Student: The target is a DUF3842 family protein from Sporolactobacillus: MKIAVMDGQGAGLGQTLIKKMRQNLPGDWIIIALGTNTCGTSKMVRSGATIGMSGEKAFCAFCRREAIDCIIAPIGILQPGSIHGEITESMTHAFTQLSCKKYILPVHHPKLLIPCTADIPIKQFIDDIITDLKKVCS

The starting minibinder is: SKFDEVFAQLNPEDGEEYFNRVMSSLDRMIAMLEEEAGGDKDLLGQIASLRRKMRKVRRAYEKFLRKLRAAQ

The predicted pose of the binder on its target:
């Protein structure tokens, strides 16, 4: 299994997700950290990602070339300019062109609001993703 | 480091098979990314850094296996 985790800024969400993945999923699964910056990427690698790559060009190159089983990303990936301008049109396009399963984390976004999700803790969304990934293992 | 920790609890032969499978998969991924990079210096620099880390991890794993077998 190869799973990509994308995050922006300091990657706090990505860190939490990857720690839980390593605690609950097989250790030989490849987790690729795709941060918008080297600081966030490094934090995700320290949290348990197998490798990390940083920036728009690395993200887009990875999306065009890698066959992955799924990608997990914050909802801001769907809207250019999101995450304090860190999400570009090229990144959104490359993400949407991926043919694999996409898990979208509905974290704080000023323009992309999904009804019935505002009162649900982010931890619950992470736990649901991990539960769904465990079904793929069994 | 993290690879060493994961495989320390496995039978050395089983852990070695998993390690080799993971490392081979990473080698293929890096080769494809290098082809996509073309002449992009930043991306090629990141790829070179990954290759250096993979080499260090391989050496650390081989050392771990020797210690495990020597301990019994």
């Amino acid at each position: 299994m190869k799973i990509a985790v994308m995050d922006g800024q300091g990657a706090g969400l990505g860190q939490t997700l990857i720690k839980k993945m390593r605690q609950n999923l097989p250790g030989d699964w490849i987790i690729i950290a795709l941060g918008t910056n080297t600081c966030g990427t490094s934090k995700m690698v320290r949290s348990g990602a197998t490798i990390g790559m940083s920036g728009e060009k690395a993200f887009c190159a990875f999306c065009r070339r890698e066959a992955i089983d799924c990608i997990i990303a914050p909802i801001g990936i769907l809207q250019p300019g999101s995450i304090h301008g860190e999400i570009t049109e090229s990144m959104t396009h490359a993400f949407t062109q991926l043919s694999c399963k996409k898990y979208i984390l509905p974290v704080h976004h000023p323009k992309l609001l999904i009804p019935c999700t505002a009162d649900i803790p982010i931890k619950q969304f992470i736990d649901d993703i991990i539960t769904d990934l465990k079904k793929v293992c069994s | 480091s993290k690879f060493d920790e994961v495989f320390a609890q496995l039978n050395p032969e089983d852990g070695e098979e998993y390690f080799n499978r993971v490392m081979s998969s990473l080698d293929r991924m890096i080769a494809m990314l290098e082809e996509e990079a073309g002449g992009d210096k930043d991306l090629l620099g990141q790829i070179a850094s990954l290759r250096r880390k993979m080499r260090k991890v391989r050496r650390a794993y081989e050392k771990f296996l020797r210690k495990l077998r020597a301990a019994q």

Tutor: Every structure and outcome here is a computer prediction, with nothing measured in a laboratory.

Student: What do Phe3Pro and Asp40Gln do to the binder?

Tutor: They are predicted to weaken binding greatly, leaving no reliable placement. Phe3, in the first helix, lay against the target's Thr50, and loop residue Asp40 formed a salt bridge with its Lys57. Proline removes the aromatic ring and glutamine the charge, so either could matter.

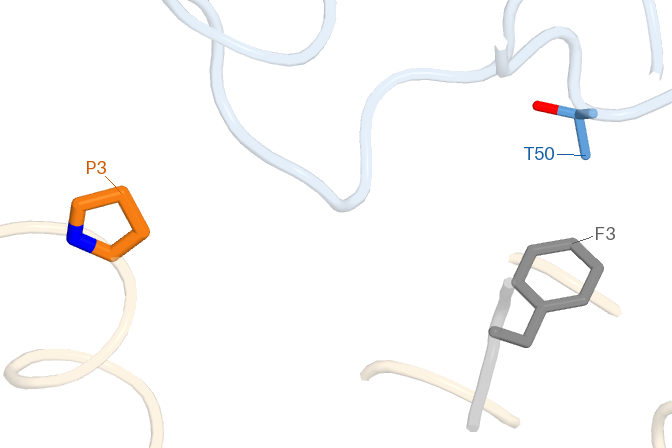
Phe3Pro overlaid on the earlier pose near Thr50, with the old side chain gray, the new orange and the target blue. In every panel, a dashed line is a polar contact in that particular model; the text counts only contacts that most of the models share.

Student: And Lys2Met with Pro12Ala?

Tutor: This pair is predicted to strengthen binding and becomes the incumbent. In the first helix, Lys2 only grazed the target's Val45, whereas Met2 settles against its Thr50 and Ile51, plausibly a good spot for a nonpolar chain. Position 12 makes no lasting contact, though alanine may help the second helix.

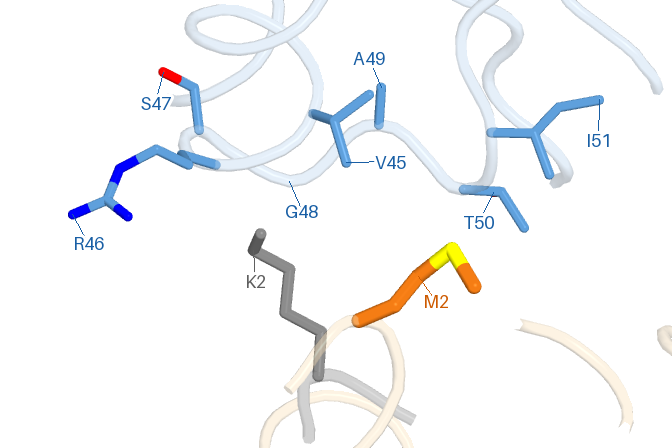
Lys2Met beside target residues Val45 through Ile51.

Student: What about Ser25Ala and Asp40Ser?

Tutor: Predicted binding weakens sharply, and the placement becomes uncertain. Ser25, in the second helix, and Asp40 only brushed the target's Ile30 and Lys57 respectively, so those contacts explain little.

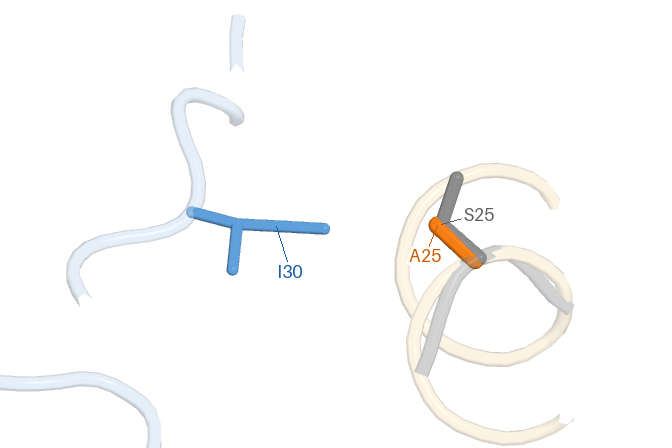
Ser25Ala overlaid on the earlier pose near the target's Ile30.

Student: How do Glu36Leu and Leu50Met fare?

Tutor: They are predicted to weaken binding severely, with no dependable pose. Glu36, in the second helix, met the target's Ala61, Arg64 and Arg65, forming a salt bridge with Arg64 that leucine cannot make. Third-helix Leu50, which touched the target's Ile51 and Met53, may also contribute.

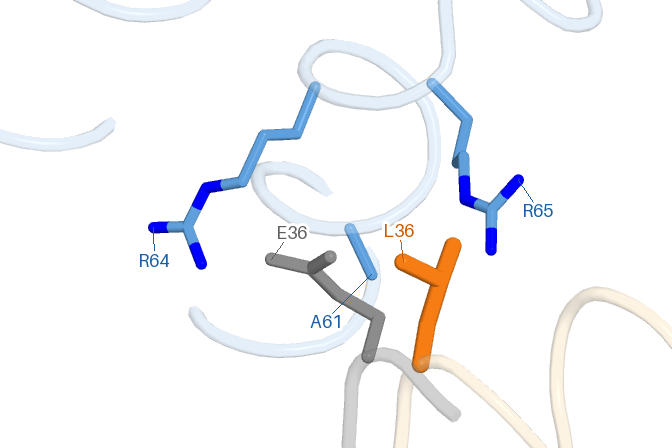
Glu36Leu with the target's Ala61, Arg64 and Arg65.

Student: Take Arg21Tyr with Leu33Ile.

Tutor: Modelled binding is much weaker, and no convincing complex forms. In the second helix, Arg21 skimmed the target's Asp28 while Leu33 rested on its Ala61 and Phe62. Isoleucine branches near the backbone and may fit less well, and tyrosine removes a charge.

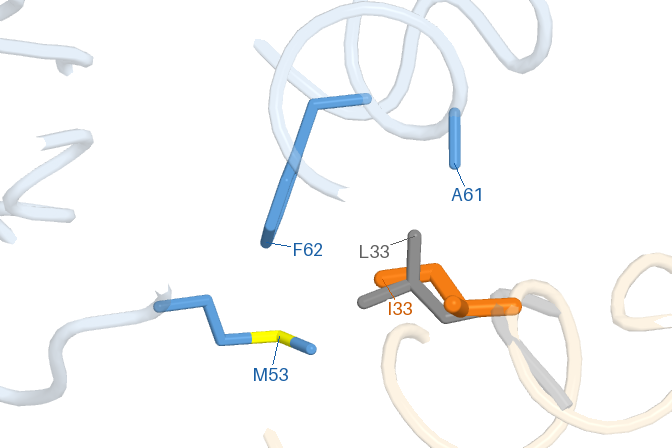
Leu33Ile overlaid on the earlier pose near the target's Met53, Ala61 and Phe62.

Student: What happens with Met32Val and Glu36Val?

Tutor: They are predicted to weaken binding. Both second-helix positions still touch the target's Arg65, but Val36 loses its link to Arg64, and the binder's Glu35 loses its salt bridge to Arg65. Losing those charge pairs is a likely cost.

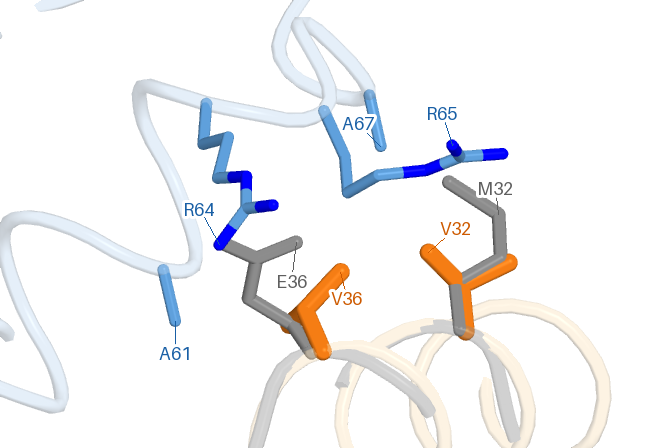
Glu36Val and Met32Val beside the target's Ala61, Arg64 and Arg65.

Student: And Leu50Ala with Phe64His?

Tutor: Binding is predicted to strengthen, so both are kept. Ala50 scarcely reaches the target's Ile51 and Met53, but the binder's Ile30 and Leu33 now meet them, and Glu36 adds a salt bridge to the target's Arg65. Less bulk may let the second helix settle. Position 64, in the third helix, stays off the interface, though its effect cannot be separated.

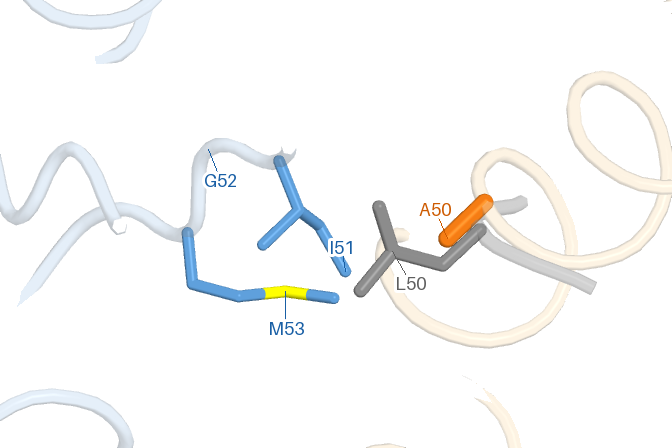
Leu50Ala beside the target's Ile51, Gly52 and Met53.

Student: How about Glu35Gln and Glu36Pro?

Tutor: The prediction is far weaker binding. Gln35 retains a hydrogen bond to the target's Arg65 in place of a salt bridge, and Pro36 gives up the bridges to both Arg64 and Arg65. Proline may also distort the second helix.

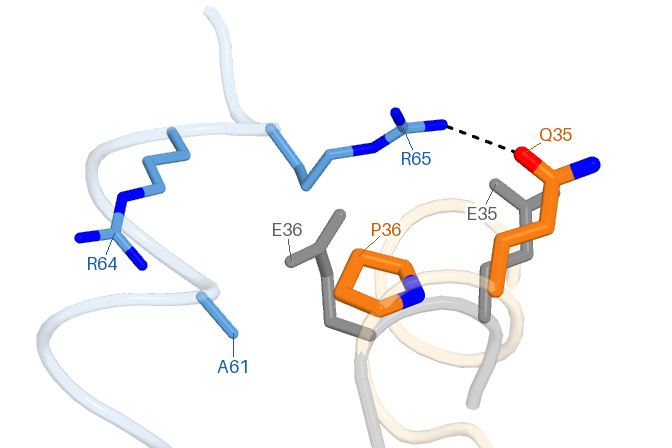
Glu36Pro and Glu35Gln near the target's Ala61, Arg64 and Arg65.

Student: What of Glu5Leu with Glu36Ser?

Tutor: They are predicted to weaken binding heavily, leaving the pose unresolved. First-helix Glu5 hardly met the target's Arg46 to Gly48. I suspect Ser36 more, since it is too short and uncharged to replace Glu36's salt bridges.

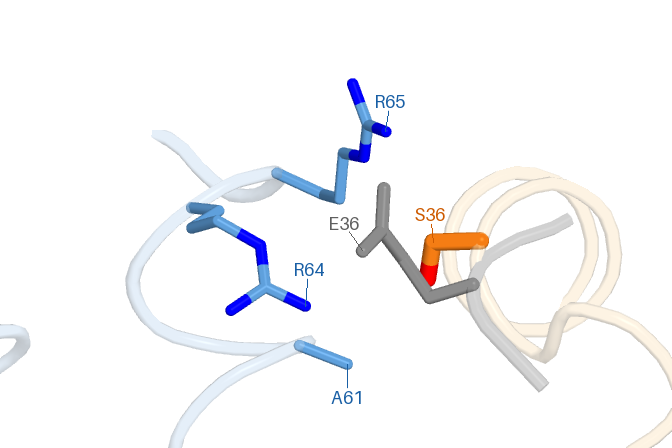
Glu36Ser with the target's Ala61, Arg64 and Arg65.

Student: Consider Met32His and Leu43His.

Tutor: Predicted binding weakens drastically, with no trustworthy placement. Met32 lay against the target's Ala61, Phe62 and Arg65, and third-helix Leu43 against its Lys57 and Ala58. Rigid, polar rings probably suit these largely nonpolar contacts poorly.

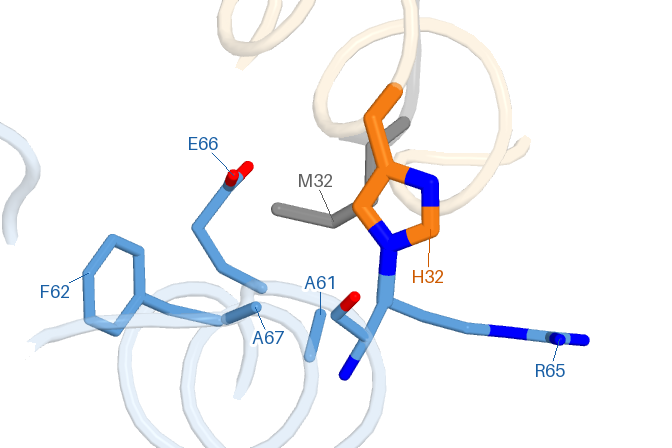
Met32His with the target's Ala61, Phe62, Arg65 and Glu66.

Student: And Asp40Glu with Ile47Val?

Tutor: These are predicted to weaken binding greatly, and the pose is again uncertain. Asp40 touched the target's Lys57, while third-helix Ile47 grazed its Met53. Glutamate keeps the charge, so length or loop shape may matter, or valine may leave a gap.

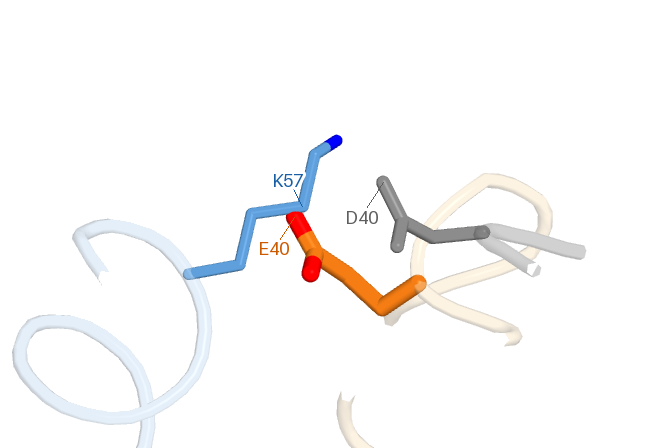
Asp40Glu overlaid on the earlier pose near the target's Lys57.

Student: What do Met54Lys and Glu62Arg do?

Tutor: They are predicted to strengthen binding greatly, giving a new incumbent. Neither third-helix position holds a contact before or after, so direct contacts do not explain it. The binder shifts: Met2 gains the target's Gly48 and Val6 its Gly27 and Asp28, while Leu26 and Met29 lose some contacts.

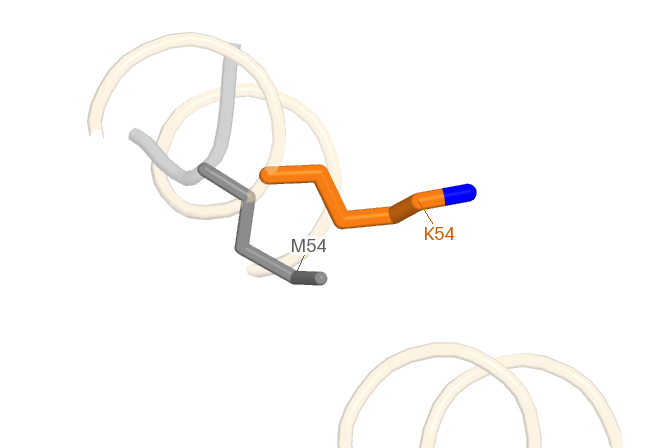
Met54Lys, with no target residue near enough to draw.

Student: How do Met32Glu and Gln46Glu compare?

Tutor: Binding is predicted to be far weaker. Glu32 gains salt bridges to the target's Arg64 and Arg65 but loses its Met53, Phe62 and Glu66, suggesting that methionine's broad contact is worth more. Third-helix Glu46 keeps glutamine's hydrogen bond to the target's Ser54 backbone, though its charge could also cost something.

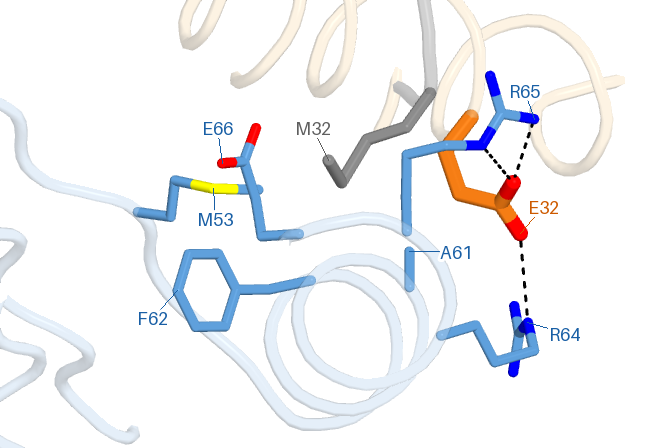
Met32Glu among the target's Met53, Phe62, Arg64 and Arg65.

Student: What about Val22Met and Leu33Tyr?

Tutor: They are predicted to weaken binding substantially. Both second-helix positions keep their target partners, Ile30 and Thr50 for Met22, and Met53 and Ala58 for Tyr33. The binder's Met2 and Leu43 lose contacts, however, perhaps because the added bulk pushes them away.

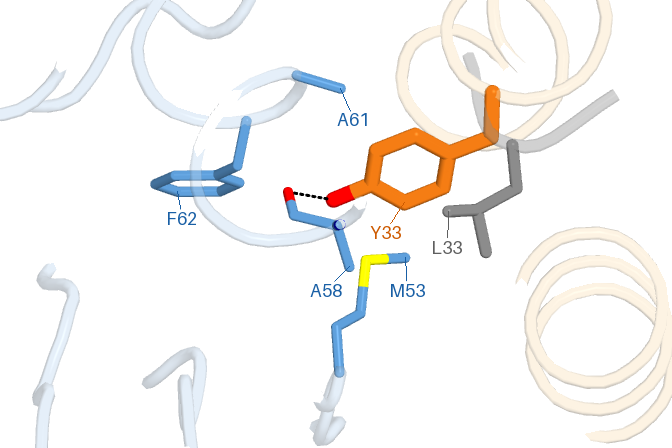
Leu33Tyr beside the target's Met53, Ala58, Ala61 and Phe62.

Student: And Arg21Met with Glu35Met?

Tutor: Predicted binding weakens. Met21 still touches the target's Ile30 but loses arginine's hydrogen bonds to the backbone of its Met1 and Asp28. Met35 touches the target's Arg65 without a salt bridge. Contact alone seems a poor substitute for these polar links.

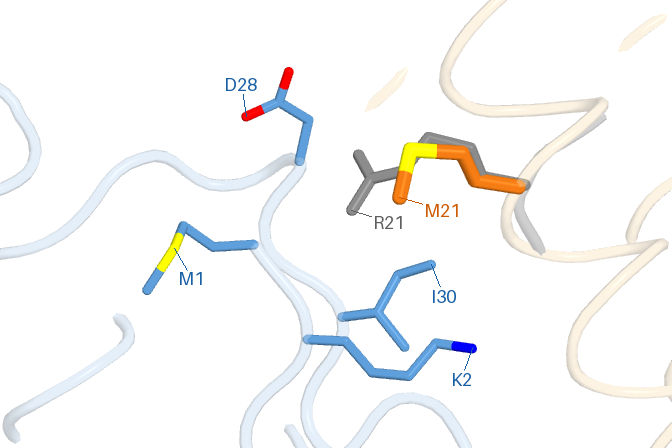
Arg21Met near the target's Met1, Lys2, Asp28 and Ile30.

Student: Take Leu26Arg with Leu33Ile.

Tutor: This pair is predicted to weaken binding by a wide margin. Second-helix Arg26 keeps leucine's contact with the target's Ile51 and adds a hydrogen bond to its Thr50 backbone. Ile33 trades the target's Ala58 for Ala61 and Phe62. The binder shifts, taking Met2 and Phe3 off Thr50, which may outweigh the new bond.

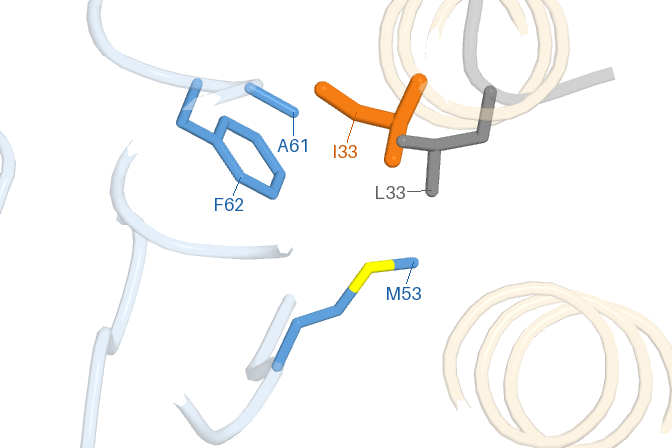
Leu33Ile near the target's Met53, Ala61 and Phe62, with the old binder overlaid on the new pose.

Student: What happens with Phe3Tyr and Leu10Glu?

Tutor: They are predicted to weaken binding. Tyr3 swaps phenylalanine's nonpolar contact with the target's Thr50 for a hydrogen bond to its backbone. Loop residue Leu10 rested against the target's Asp28, and glutamate there probably repels it.

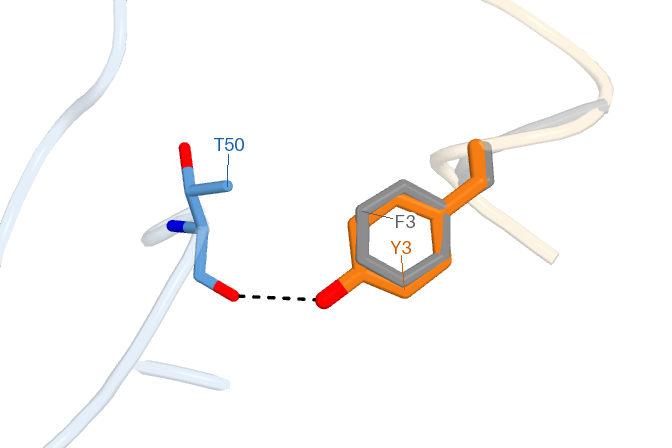
Phe3Tyr beside the target's Thr50.

Student: Which design comes out best?

Tutor: The incumbent carrying Lys2Met, Pro12Ala, Leu50Ala, Phe64His, Met54Lys and Glu62Arg is predicted to bind far more strongly than the start: SMFDEVFAQLNAEDGEEYFNRVMSSLDRMIAMLEEEAGGDKDLLGQIASARRKKRKVRRAYRKHLRKLRAAQ

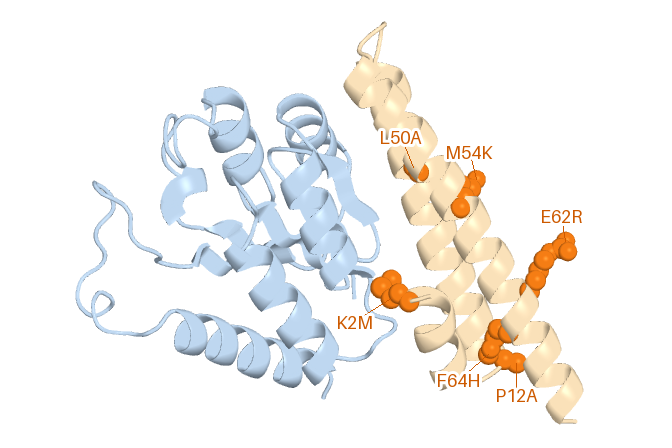
The final complex, with the target pale blue, the binder pale orange and the changed side chains as orange spheres.

Student: So what does this target want?

Tutor: The changes came in pairs, so each preference is an inference. The predictions favor nonpolar binder residues over the target's Thr50, Ile51, Met53 and Phe62: Met2, Phe3, Val22, Leu26, Met29, Met32 and Leu33, with a small side chain at binder position 50.

Around that core, they favor the binder's Glu35, Glu36 and Asp40 facing the target's Arg65, Arg64 and Lys57, and the binder's Arg21 and Gln46 bonding to target backbone. They also favor the binder's Lys54 and Arg62 together, away from the interface.

They argue against uncharged replacements for Glu36, replacing Asp40, Met32 or Leu33 with the residues tried, and placing an acid beside the target's Asp28.